# Mutating a Minibinder Against a Putative Restriction Endonuclease Domain

The target is a bacterial putative restriction endonuclease domain-containing protein.

Target sequence: MSQTVNEGVRWTIHDLELLPENEGTQYEIIDGELVVTRAPHSKHQQTCGKIFRQLDVWSEESGLGEAIPAPGVLFSESDNVIPDVVWVSNETYASTLDEAGHLTGAPELAVEVLSPGKEDQRRDREAKLKLYSSRGVREYWIADWRSRKLEVYRRENSQLKLVVTLLSNDTVTSPLLPGFSCTLDKFFPKLKS

Starting minibinder sequence: QDLIGEARTLLEQIKREPGDGEIYKIMADAQYKKFLRDPDAGADEDLKRELSRIVAEIARLLQ

All structures and binding outcomes described here are computed, not measured.

## Helix 2 and the target's acidic helix

The first candidate carries K34E. In helix 2 of the binder, K34 lies against target V9, W11 and D15, forms a salt bridge with D15 and hydrogen-bonds to the backbone of target R10. Predicted affinity falls sharply, and the variant cannot be placed reliably on the target. Glutamate probably replaces attraction to D15 with repulsion, and it cannot donate the hydrogen bond. The starting design remains the parent sequence, the best design so far and the basis for the next candidate.

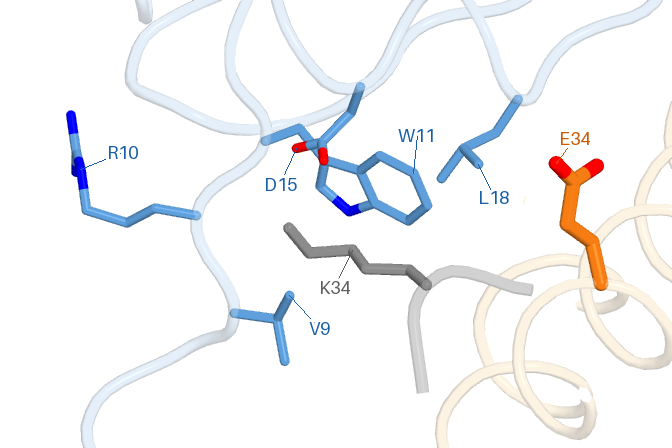
Binder mutation K34E is laid onto the parent's pose beside target V9, R10, W11 and D15, with the old side chain gray, the new one orange and target residues blue. Throughout, dashed lines are the polar contacts of just the one model drawn; a bond that most other predictions lack is treated as absent in the text.

The next candidate is D20Q+R37Y. Binder D20, in a loop, pairs with target R38, while binder R37 forms salt bridges with target D15 and E17 and touches L18. The predicted effect on binding is strongly negative, and no dependable pose emerges. Both mutations remove a charge that complements the target, which may explain the loss, although this candidate cannot separate their contributions.

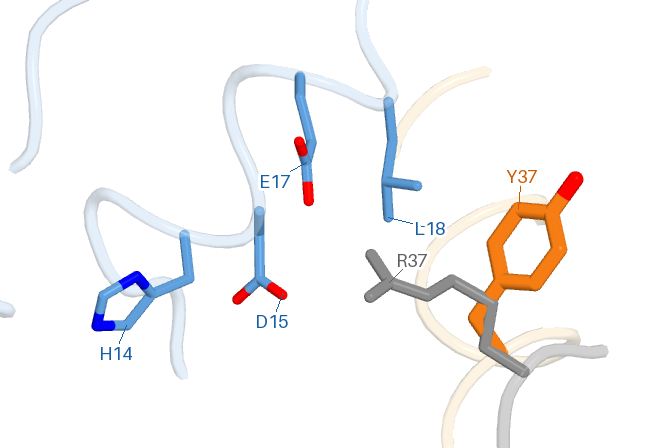
Binder mutation R37Y is shown with target H14, D15, E17 and L18.

K33I changes a helix 2 lysine that rests on target L18. Against the target, this variant is predicted to perform worse than the parent sequence. Its pose is uncertain, so contacts offer no explanation. Possibly a short, beta-branched side chain suits this helical position less well than a long, flexible one.

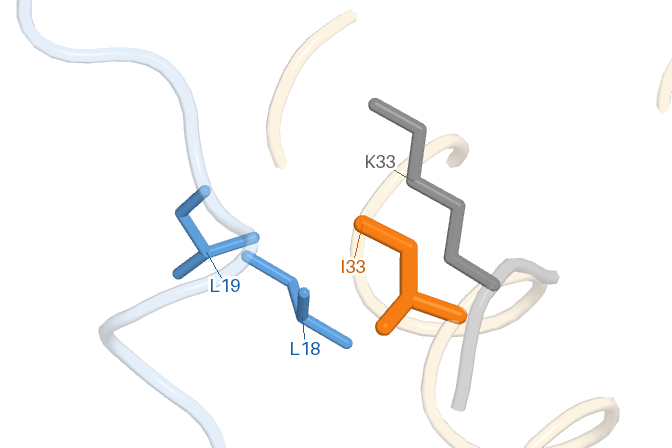
Binder mutation K33I is shown with target L18 and L19.

## Helix 2 around target W11 and P20

Q31L replaces a binder glutamine that lies against target W11. Predicted affinity goes up. Leucine meets the same tryptophan, so the gain probably comes from offering its indole ring a more hydrophobic surface than the glutamine amide does. Q31L joins the parent sequence.

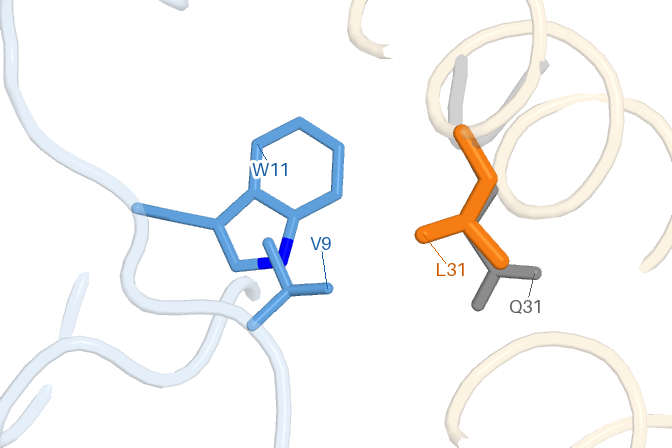
Binder mutation Q31L is shown with target V9 and W11.

I26K puts a charge on helix 2 where isoleucine touches target P20. The computed effect on binding is strongly negative. The binder shifts, and K26 now contacts target W11, D15 and L18, forming a salt bridge with D15. Binder L3, E22 and L31 lose their respective contacts with target V9, R38 and W11. Lysine seems poorly suited to the nonpolar site by P20, and its new salt bridge apparently does not repay the packing lost. I26 stays.

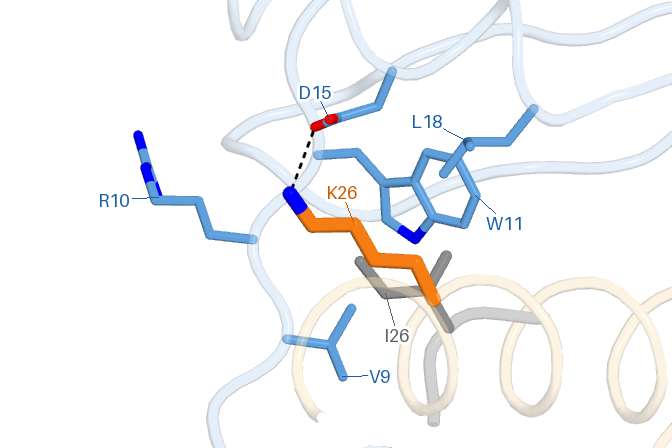
Binder mutation I26K is shown with target W11, D15 and L18, with the old binder laid onto the new pose.

L31A shortens the binder leucine that meets target W11. The variant is expected to bind less well than the parent sequence. Alanine only grazes the ring, suggesting that position 31 needs reach as well as nonpolar character. Leucine is retained.

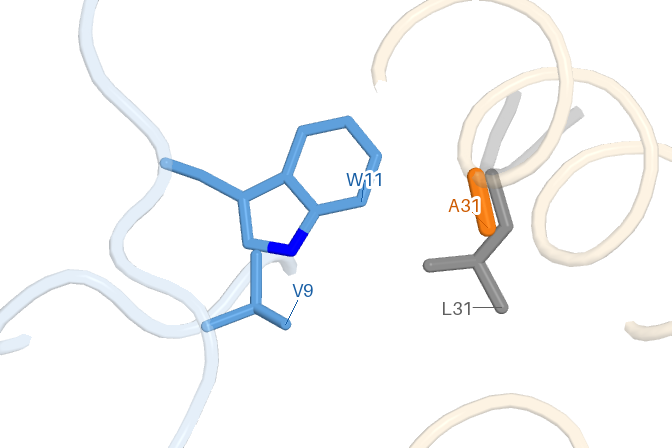
Binder mutation L31A is shown with target V9 and W11.

K34E is now tried in the parent sequence containing L31, where binder K34 still touches target V9 and W11, bonds to the R10 backbone and pairs with D15. Predicted affinity again drops steeply, with no reliable pose. Leucine at position 31 evidently cannot offset the likely charge repulsion, and K34 stays.

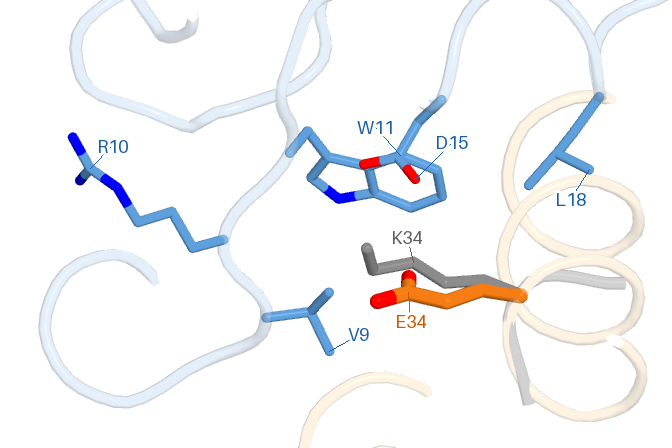
Binder mutation K34E is laid onto the parent's pose beside target V9, R10, W11 and D15.

## Helix 2 and the loop before it

D20E lengthens by one methylene the binder residue that forms a salt bridge with target R38. The predicted effect on binding is neutral. E20 has no persistent target contact, while binder A30 gains a contact with target L19 and binder L31 gains one with target V9. Either the salt bridge contributes little or the new packing compensates for it. The parent sequence keeps D20.

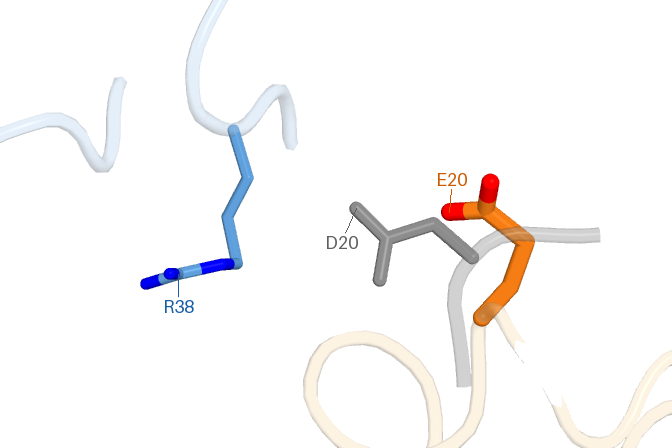
Binder mutation D20E is shown with target R38.

I26M+L31H alters the binder residues that touch target P20 and W11, respectively. Against the target, this variant is predicted to perform far worse than the parent sequence, and its placement is uncertain. Methionine is more flexible than isoleucine and histidine more polar than leucine, so either or both could loosen the hydrophobic packing. Neither is carried forward.

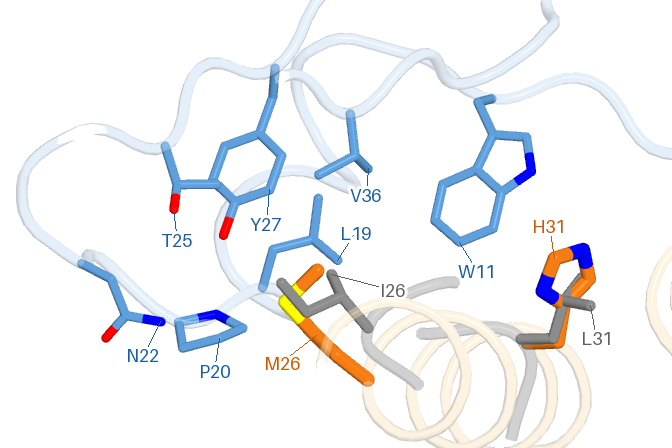
Binder mutations I26M+L31H are shown with target W11, L19, P20, Y27 and V36.

## Helix 1 and the target's N-terminal loop

E6Y replaces a helix 1 glutamate that rests against target V9. Predicted affinity rises. The tyrosine spreads across target V5, E7, V9 and W11 and hydrogen-bonds to W11. Elsewhere, binder D2 gains a backbone-to-backbone hydrogen bond with target G8, binder T9 meets target V5, and binder M27 meets target T4. The broad ring with its polar tip probably helps settle this target loop against the binder. E6Y enters the parent sequence.

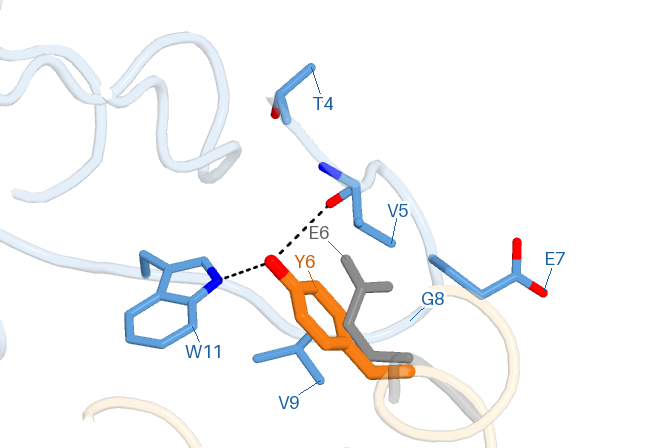
Binder mutation E6Y is shown with target V5, E7, V9 and W11.

## Helix 3, outside the contact surface

G42S changes a helix 3 glycine that has no lasting contact with the target. The predicted effect on binding is positive. Serine makes no lasting contact either, so the interface does not explain the result. Replacing a flexible glycine may steady the binder's own fold. G42S is carried forward.

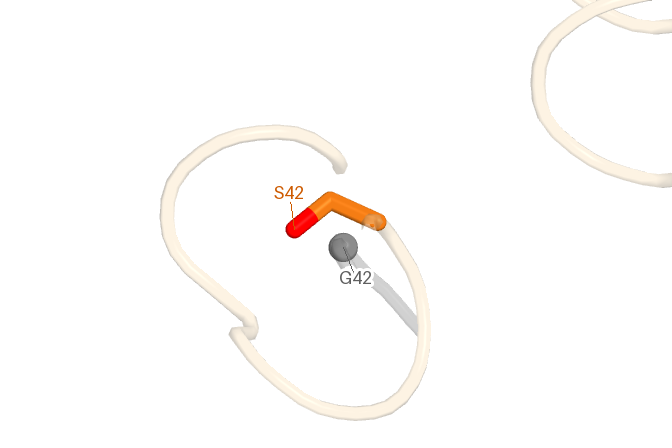
Binder mutation G42S is shown with no target residue near enough to draw.

## The center and rim of the interface

A30S adds a hydroxyl to a helix 2 alanine nestled against target W11 and L19. The variant is predicted to bind far worse than the parent sequence. Serine keeps the W11 contact but loses L19, and binder Q1 parts from target V9. A polar group is probably costly in this hydrophobic site, where it must shed water with little in return. A30 stays.

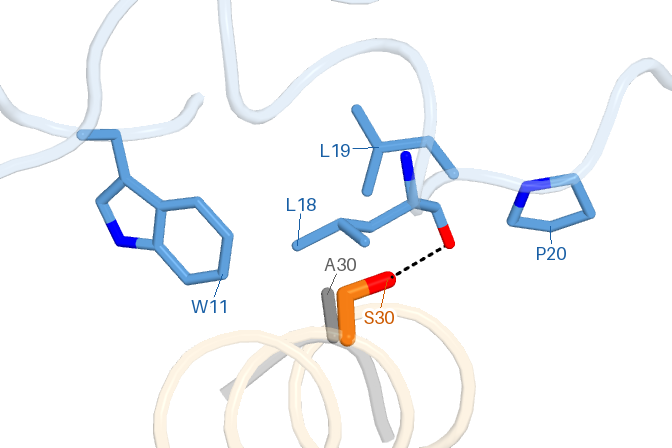
Binder mutation A30S is shown with target W11, L18, L19 and P20.

In D2R+K25R, the first mutation alters a binder residue whose backbone hydrogen-bonds to that of target G8, and the second alters a helix 2 lysine with no stable target contact. Predicted affinity goes down. R2 touches target E7 and G8 but lacks the backbone bond, R25 finds no steady partner, and binder Q1 loses target V9. A disturbed binder N-terminus is a plausible cause, though neither mutation is tested alone. Both are dropped.

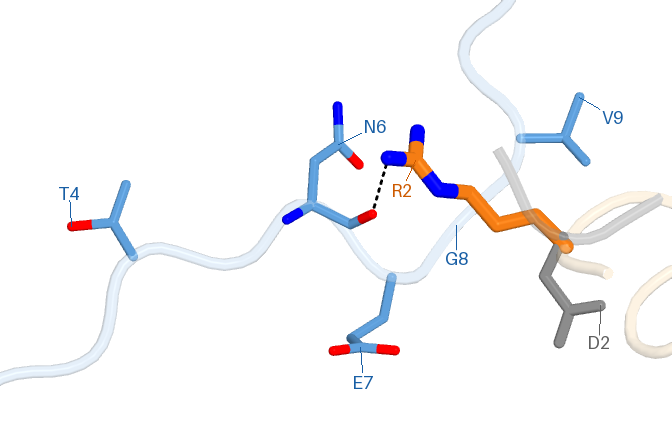
Binder mutation D2R is shown with target E7, G8 and V9.

A30L enlarges the binder alanine that contacts target W11 and L19. The modelled effect on binding is negative. Leucine keeps both contacts and adds target L18, and binder K33 gains a hydrogen bond to the L18 backbone, but binder I26 loses target P20. The extra bulk may prop the neighboring surfaces apart. Together with A30S, this suggests that position 30 should be both small and nonpolar, and alanine is retained.

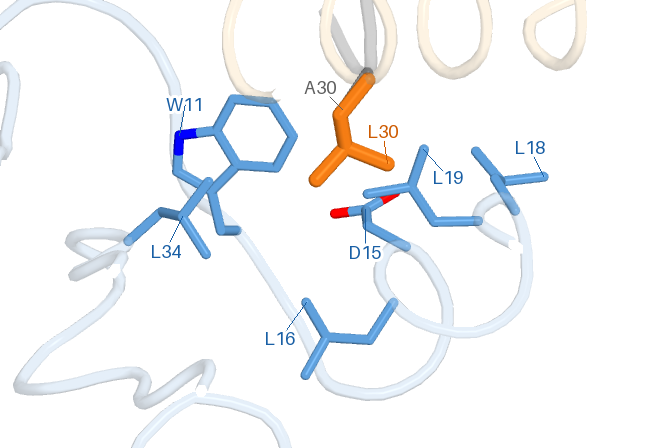
Binder mutation A30L is shown with target W11, L18 and L19.

L3Y+L62A changes a helix 1 leucine that just brushes target V9 and a helix 4 leucine with no persistent target contact. Against the target, this variant is predicted to perform better than the parent sequence. Y3 still only brushes V9, and A62 has no steady target partner. Elsewhere, binder D20 gains a hydrogen bond to target Q3, while binder R37 loses one to the backbone of target H14. These contacts do not clearly explain the gain, and neither mutation can be credited alone. Both join the parent sequence.

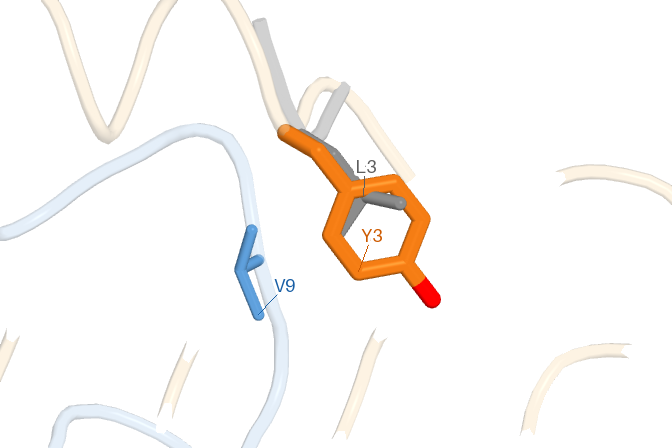
Binder mutation L3Y is shown with target V9.

## Helix 2 and the target's strands

I26Y introduces an aromatic ring where the binder's isoleucine now touches target P20 and Y27. Predicted affinity declines. The new tyrosine keeps P20 and hydrogen-bonds to target N22, but loses target Y27. As with lysine at this position, a new polar interaction appears not to replace the fit of a compact hydrophobic side chain. I26 stays.

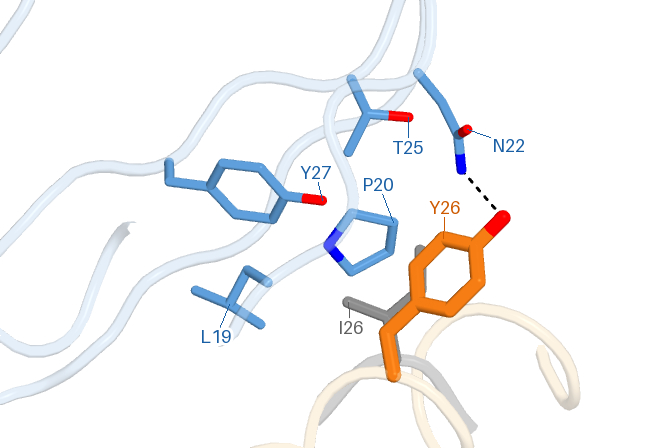
Binder mutation I26Y is shown with target P20, N22 and Y27.

M27Y replaces a binder methionine lying against target Q3, T4 and V36. The predicted effect on binding is neutral. The tyrosine contacts target Q3, L34 and V36 and hydrogen-bonds to their backbones. Binder D20 trades its hydrogen bond to target Q3 for a salt bridge with target R38, and binder I26 trades target Y27 for V36. The gains and losses seem to cancel, and the parent sequence keeps M27.

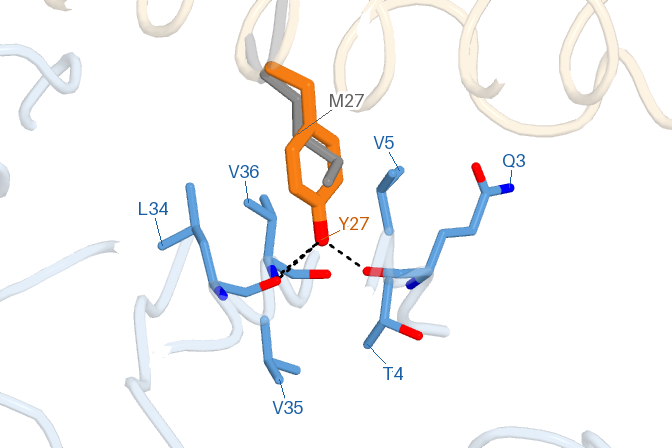
Binder mutation M27Y is shown with target Q3, T4, L34 and V36.

## The whole interface

The best design overall carries L3Y+E6Y+Q31L+G42S+L62A. It is predicted to bind far better than the starting design, and its interface is modelled with confidence.

Final sequence: QDYIGYARTLLEQIKREPGDGEIYKIMADALYKKFLRDPDASADEDLKRELSRIVAEIARLAQ

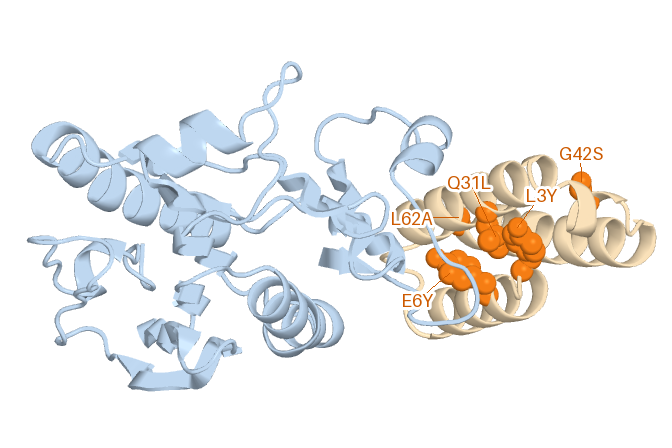
The final complex is shown with the target pale blue, the binder pale orange and the side chains that differ from the start as orange spheres.

The predictions favor a binder that surrounds target W11 and its neighbors with hydrophobic side chains of suitable size. On helix 2, that means leucine at position 31 to reach W11, a small alanine at 30 against target W11, L18 and L19, and isoleucine at 26 against target P20 and Y27. On helix 1, tyrosine at position 6 covers target V5 and V9 and hydrogen-bonds to W11.

Beside this patch, the predictions favor positive charge facing the target's acidic helix, most clearly binder K34 against target D15. Binder R37, paired with target E17, and binder D2, bonded to the target G8 backbone, also appear worth keeping, though their evidence comes from double mutations. Lysine is preferred to isoleucine at binder position 33, and serine to glycine at 42, outside the interface. Position 20 tolerates glutamate, and 27 tolerates tyrosine.

The changes to avoid in the binder, according to the predictions, are an acidic residue at 34, a polar or bulky one at 30, lysine or tyrosine at 26, and a side chain at 31 too short to pack against target W11.